Mutating a nanobody against redox-active disulfide protein 2

The target is bacterial redox-active disulfide protein 2: MVEAEAAKTIAGVKVLGSGCAKCHALEDATRAALAELHMETTIDHVTDFSQIATYGVMTTPALVVDDKVVSYGKVLKKDEAKALIQKVRG

The binder starts as this nanobody: QLQLVESGGGLVQAGGSLRLSCTASGSSEALGWFRQGPGKEREFVASIETRDGDTYYADSVKGRFTISRDNAKNTLYLQMNSLKSEDTAVYYCAAETEDYYGRIKMHWGKGTRVTVSS

Backbone model:
Amino acid sequence: MVEAEAAKTIAGVKVLGSGCAKCHALEDATRAALAELHMETTIDHVTDFSQIATYGVMTTPALVVDDKVVSYGKVLKKDEAKALIQKVRG
Amino acid sequence: QLQLVESGGGLVQAGGSLRLSCTASGSSEALGWFRQGPGKEREFVASIETRDGDTYYADSVKGRFTISRDNAKNTLYLQMNSLKSEDTAVYYCAAETEDYYGRIKMHWGKGTRVTVSS
């Protein structure tokens, strides 16, 4: 099934990680940041570690914005996620 | 410079076991194993996060391979059981670090060869 690759091409914002509490916390903070920026709040949560590793990341949770890994191994607060998203998207 | 030295590779019959080791010269955010079979791209095998100790595996090795580490020796292990010919590859130790600017960097060992004969 190639659904993970299709989801990857649909959403520009991704959270990489196994779906633990830290991953959910990062996703929540990122969604709040996107909403505050008036951006689309869709987040693709990638849980397959073979796929996660293709981003060059082994430390989760990680945040990807428009194919760029902007954070890894930490749970961002809303304002931190907002700053990183703005850095990529302008 | 973080250095990674793998050992433990060799020739083994299908159904057999091997234990790979990797000694790291410094700290990292995660440690893992990748492999590259003949004519194939390098693929993820297993990883362990150093902070939480969480482990992750490729589907092809789940239930057969176990990643672990000894923090006192800064050594990463891969216990490989029920080996199959498909497991034939060069196995690379990998470490992930974050620099001062928050950029991720992957460090690679030189690899250790595992050959599984039928």
């Amino acid at each position: 099934m190639v659904e993970a690759e299709a989801a990857k091409t649909i959403a520009g914002v991704k959270v990489l990680g196994s779906g633990c509490a830290k991953c959910h916390a990062l996703e929540d903070a990122t969604r709040a940041a996107l909403a505050e920026l008036h951006m689309e709040t869709t987040i693709d949560h990638v849980t397959d570690f073979s796929q996660i590793a293709t981003y060059g990341v082994m430390t989760t949770p990680a945040l990807v914005v428009d194919d760029k890994v902007v954070s890894y191994g930490k749970v961002l607060k809303k304002d931190e996620a907002k700053a990183l998203i703005q850095k990529v998207r302008g | 410079q973080l250095q990674l030295v793998e050992s433990g590779g060799g020739l083994v019959q299908a159904g057999g076991s091997l234990r790979l080791s990797c000694t790291a010269s410094g700290s990292s955010e995660a440690l893992g194993w990748f492999r590259q079979g003949p004519g194939k791209e390098r693929e993820f095998v297993a990883s362990i996060e150093t902070r939480d100790g969480d482990t992750y595996y490729a589907d092809s090795v789940k239930g057969r391979f176990t990643i672990s580490r000894d923090n006192a020796k800064n050594t990463l292990y891969l216990q490989m059981n029920s080996l199959k010919s498909e497991d034939t590859a060069v196995y690379y130790c990998a470490a992930e670090t974050e620099d001062y600017y928050g950029r991720i960097k992957m460090h690679w060992g030189k690899g250790t060869r595992v050959t599984v004969s039928s």

The site centers on a target loop running from Gly56 to Thr60, flanked by helical Phe49, Ser50 and Ala53 and by Tyr72 on a strand. The nanobody covers it with its three binding loops (CDR1 to CDR3) and nearby framework. Numbering is sequential along each chain and follows no antibody scheme. Every structure and outcome here reflects a computer model's view of the interface, not a laboratory measurement.

The first mutant, E29D, shortens a CDR1 glutamate that rests against target Tyr72. With E29D in place, predicted binding rises sharply, and this becomes the best design so far. Asp29 lies against target Thr59 instead, suggesting that the shorter acid fits more comfortably beside the central loop.

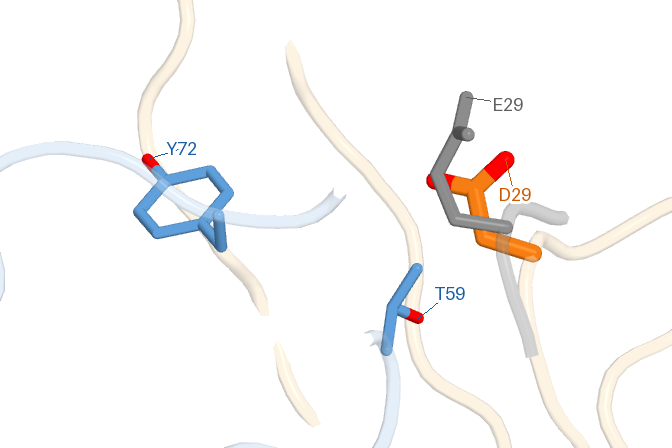
E29D is shown with the old side chain in gray, the new one in orange, and target Thr59 and Tyr72 in blue. In every panel, a dashed line is a polar contact in that particular model; some don't hold up in repeat predictions, and the text doesn't count them.

E49I replaces a CDR2 glutamate that hydrogen-bonds to the backbone and side chain of target Thr60. The mutation is predicted to strongly disfavor binding and is dropped. No reliable pose emerges, plausibly because isoleucine's side chain cannot accept those hydrogen bonds.

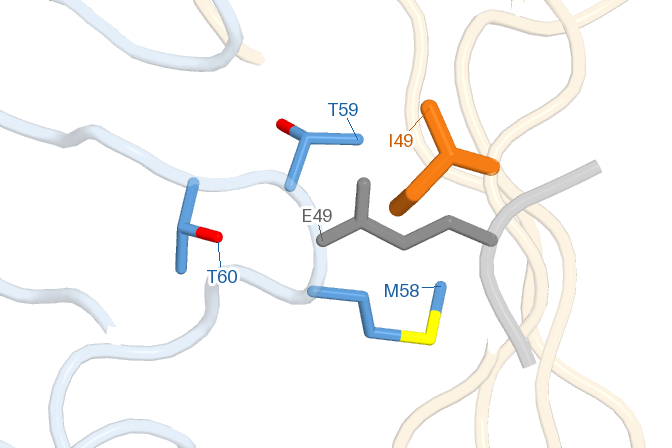
E49I is shown with target Met58, Thr59 and Thr60.

D29R/A94Y reverses the charge beside target Thr59 and enlarges an alanine at the base of CDR3 that only grazes target Met58. This mutant is computed to be a far worse binder than the best design so far and is discarded. Its placement is uncertain, and either the long cation or the added ring could be responsible.

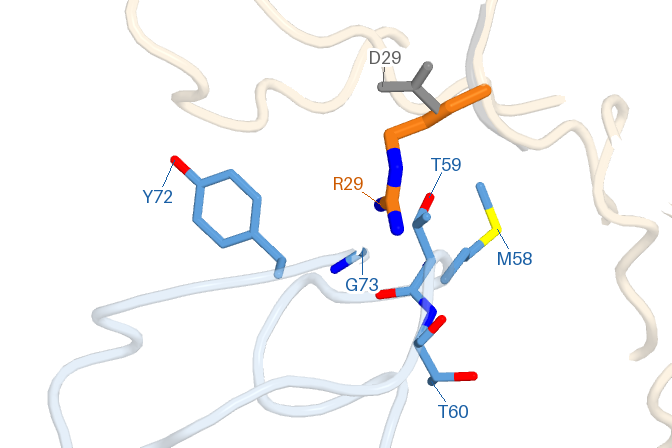
D29R is overlaid on the earlier pose near target Met58, Thr59 and Tyr72.

L31V/E98F trims a CDR1 leucine that scarcely reaches target Met58 and replaces a CDR3 glutamate lying against target Tyr72. The pair shifts predicted binding unfavorably and is not kept. Val31 remains marginal, while Phe98 touches target Thr59 as well as Tyr72. These contacts do not explain the decline.

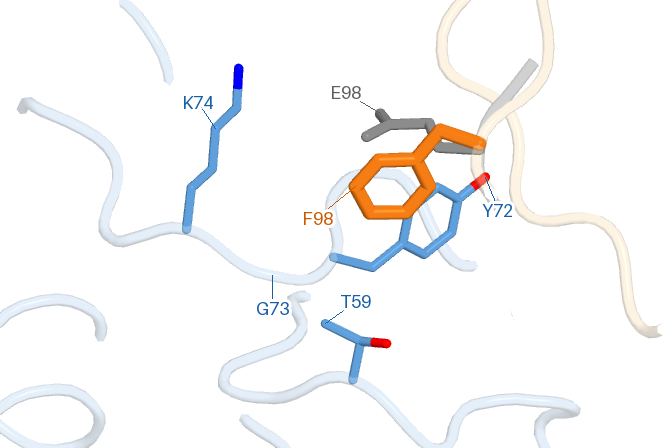
E98F is shown with target Thr59, Tyr72, Gly73 and Lys74.

A30L enlarges a CDR1 alanine that sits against target Met58. With leucine there, modelled binding falls steeply, so alanine stays. The model finds no convincing arrangement, perhaps because there is too little room for a branched side chain so close to the loop.

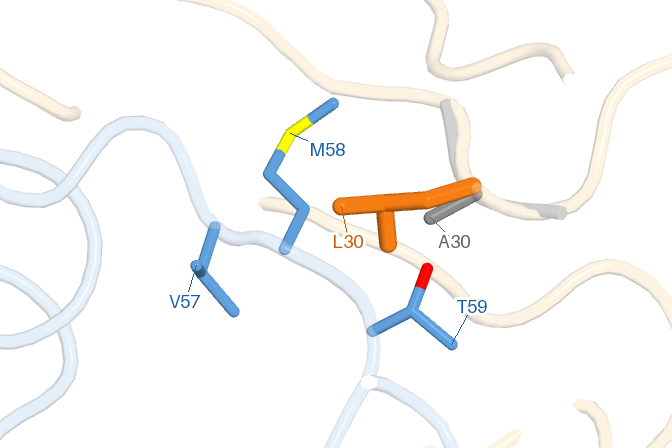
A30L is overlaid on the earlier pose near target Val57, Met58 and Thr59.

E96M changes a CDR3 glutamate that touches target Val57 and Met58 and hydrogen-bonds to the Met58 and Thr59 backbone and the Thr59 side chain. It is predicted to disfavor binding heavily and is rejected. Met96 touches all those residues and target Tyr72, but without the hydrogen bonds. Elsewhere, binder Asp29 leaves target Thr59 and binder Glu49 loses its bond to the target's Thr60 side chain. New bonds from binder Tyr56 and Glu98 to target Thr60 and Tyr72, respectively, apparently cannot compensate.

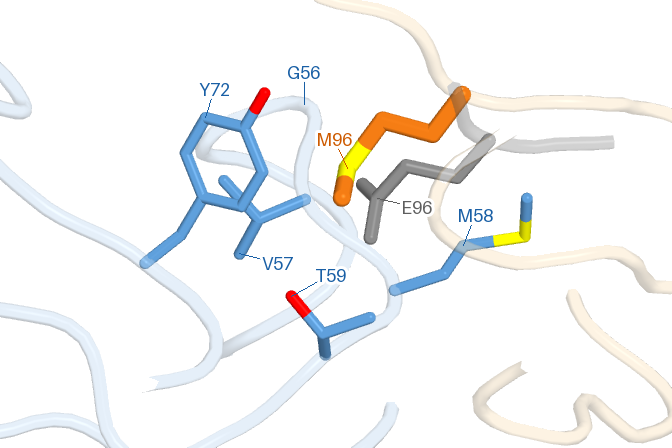
E96M is shown with target Val57, Met58, Thr59 and Tyr72.

E96L puts leucine in place of the same loop-binding glutamate. The mutant is expected to be a much poorer binder, and Glu96 is retained. No dependable pose results, which fits a need for hydrogen-bond acceptors that neither hydrophobic replacement meets.

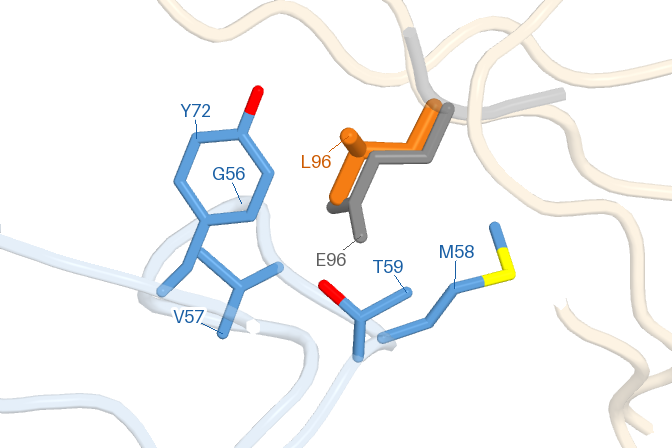
E96L is shown with target Val57, Met58, Thr59 and Tyr72.

D29L exchanges the aspartate against target Thr59 for a hydrophobic residue of similar shape. Placed in the best design so far, it shifts predicted binding far downward and is set aside. Leu29 rests on target Tyr72, to which binder Glu98 gains a hydrogen bond. Since glutamate also trails aspartate, this position seems to prefer a side chain both short and polar.

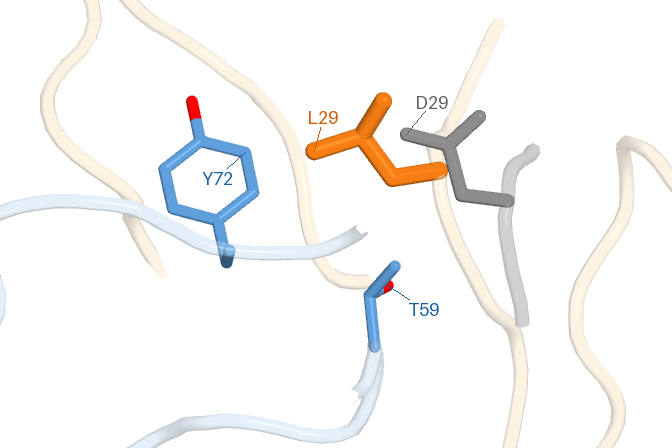
D29L is shown with target Thr59 and Tyr72.

E96F/G102W brings two aromatics into CDR3, replacing the glutamate bonded to target Met58 and Thr59 and a glycine with no lasting target contact. With both in place, computed binding drops sharply, and neither is kept. The pose is unresolved. Losing Glu96 is a likely cause, although the tryptophan's effect cannot be separated.

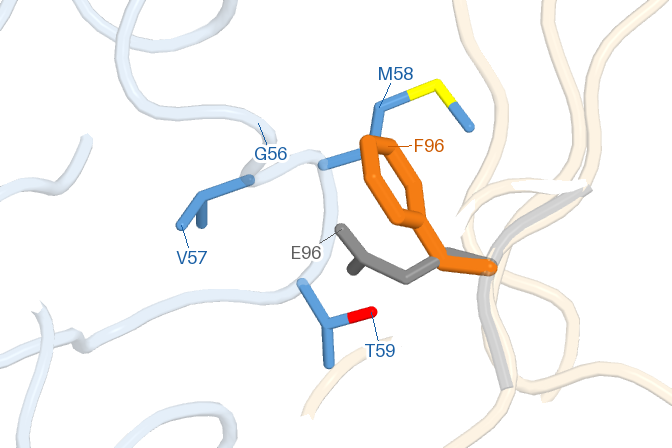
E96F is overlaid on the earlier pose near target Gly56 through Thr59.

I104P alters a CDR3 isoleucine that leans on target Tyr72. The mutation is predicted to favor binding and joins E29D in the best design so far. Pro104 meets target Val57 and Val69 as well as Tyr72, although binder Asp29 loses touch with target Thr59. The compact ring probably suits this hydrophobic patch and may also stiffen CDR3.

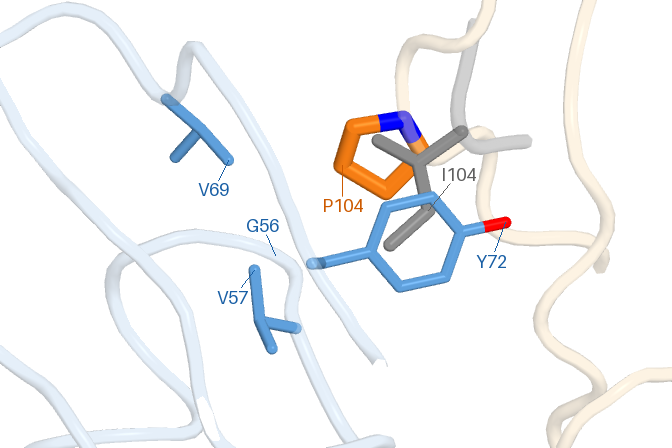
I104P is shown with target Val57, Val69 and Tyr72.

S47T adds a methyl group to a serine at the edge of CDR2 that contacts target Met58. This mutant is modelled as a weaker binder, so serine remains. Thr47 touches target Phe49 instead, binder Tyr56 picks up target Ser18, and binder Asp29 gives up a contact with target Tyr72. Even a little extra bulk may change how the nanobody sits.

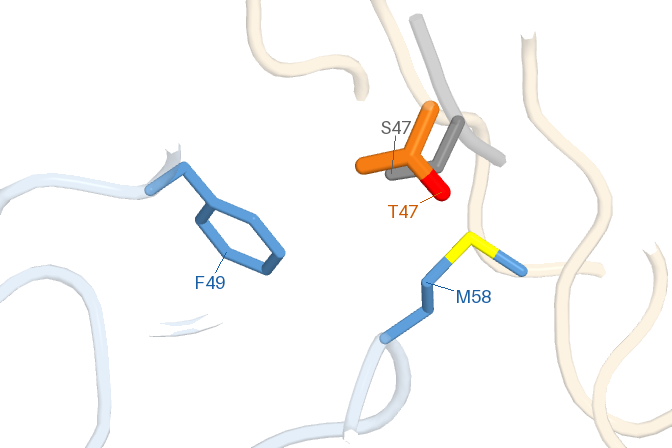
S47T is shown with target Phe49 and Met58.

Y56M replaces a tyrosine just past CDR2 that lies against target Phe49. It moves predicted binding strongly in the unfavorable direction and is dropped. Met56 still reaches Phe49, but binder Asp29 and Phe34 lose target Tyr72 and Met58, respectively, and binder Glu49 loses its bond to the target's Thr60 backbone. The rigid ring may brace the wider interface in a way flexible methionine cannot.

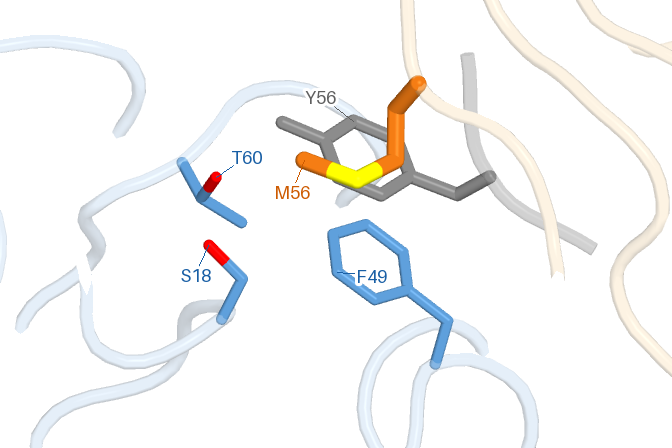
Y56M is shown with target Ser18, Phe49 and Thr60.

A30S/M106F adds a hydroxyl to the alanine beside target Met58 and replaces a CDR3 methionine covering target Gly56 and Met58. With the pair in place, predicted binding rises, and both are carried forward. The old contacts persist, Ser30 hydrogen-bonds to target Thr59, Phe106 adds target Val57, and binder Asp29 regains Thr59. The gain could come from the new bond, the broader packing or both.

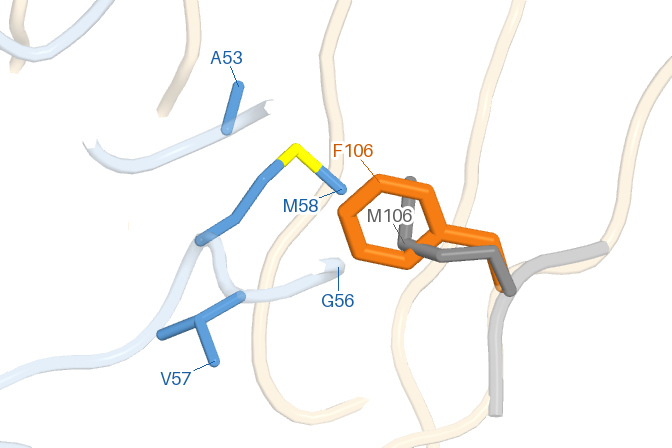
M106F is shown with target Ala53, Gly56, Val57 and Met58.

P104M swaps the proline, now against target Val69 and Tyr72, for a long, flexible side chain. It is computed to greatly disfavor binding, so proline stays. Met104 spans target Val69 through Tyr72, binder Ser30 gains a bond to the target's Met58 backbone, and binder Glu98 forms a salt bridge with target Lys74. The added contacts do not account for the result; lost loop rigidity might.

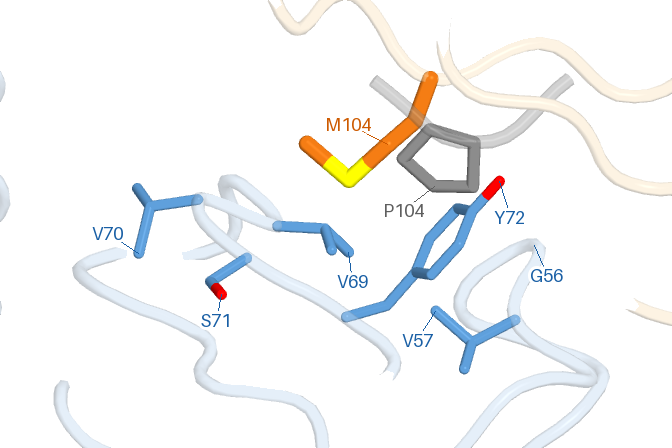
P104M is shown with target Val69, Val70, Ser71 and Tyr72.

E96L returns in the updated design, where the glutamate keeps its loop hydrogen bonds and also touches target Tyr72. The mutant is again a far worse predicted binder and is rejected. Leu96 lies along target Gly56, Val57 and Met58 without hydrogen bonds, and binder Asp29 loses target Thr59. The gains elsewhere apparently cannot replace this polar anchor.

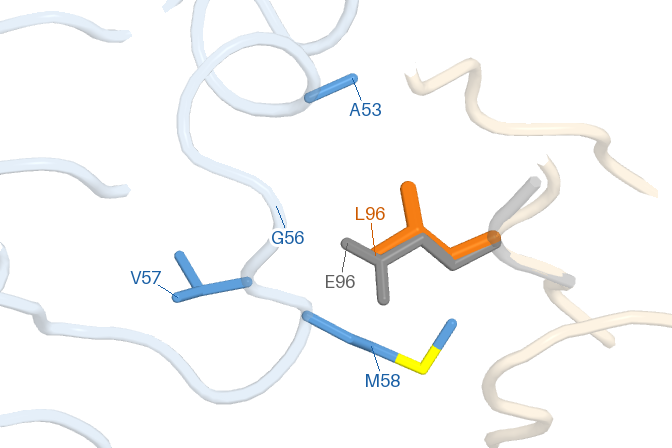
E96L is shown near target Gly56, Val57 and Met58, with the old binder overlaid on the new pose.

S30I/S47H enlarges two serines that touch target Met58, the first also bonded to target Thr59. Together they shift modelled binding steeply downward and are not adopted. Ile30 has no stable contact, and binder Asp29 loses target Thr59 and Tyr72. His47 touches target Phe49 and Met58 and bonds to the latter's backbone, while binder Tyr56 bonds to target Ser18. The loosening of CDR1 probably outweighs these additions, though neither mutation is tested alone.

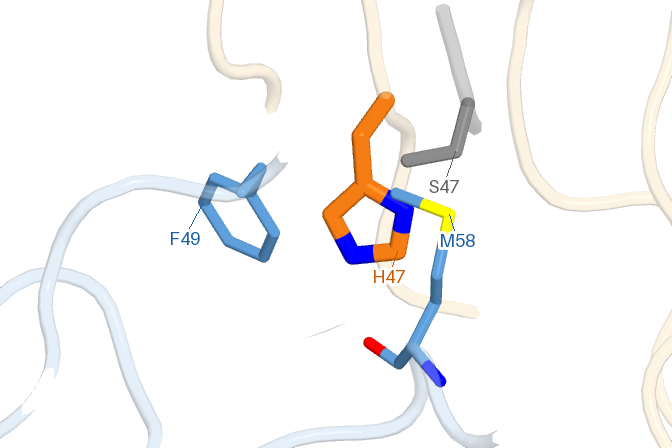
S47H is shown with target Phe49 and Met58.

The best design overall carries E29D/A30S/I104P/M106F and is predicted to bind far better than the start, with a confidently modelled interface: QLQLVESGGGLVQAGGSLRLSCTASGSSDSLGWFRQGPGKEREFVASIETRDGDTYYADSVKGRFTISRDNAKNTLYLQMNSLKSEDTAVYYCAAETEDYYGRPKFHWGKGTRVTVSS

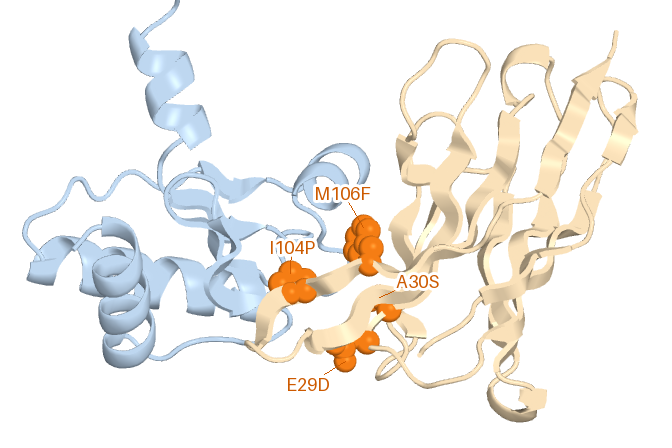
The whole final complex shows the target in pale blue, the binder in pale orange, and side chains that differ from the start as orange spheres.

The predictions favor a binder that hydrogen-bonds to the target's Met58 to Thr60 stretch through Glu96 and Glu49. Around these they favor short polar side chains: aspartate at binder position 29 and serines at 30 and 47. Rings supply the surrounding packing, with binder Pro104 on target Val69 and Tyr72, binder Tyr56 on target Phe49, and binder Phe106 over target Gly56 to Met58, although Phe106 and Ser30 are supported only as a pair. Framework Phe34 and Phe44 cover the target helix around Ala53 but are never varied.

The changes to avoid, according to the predictions, are hydrophobic replacements for the binder's acids at 29, 49 and 96, added bulk at 30 or 47 beyond serine, and flexible chains in place of the rings at 56 and 104. Extra contacts alone do not ensure better predicted binding.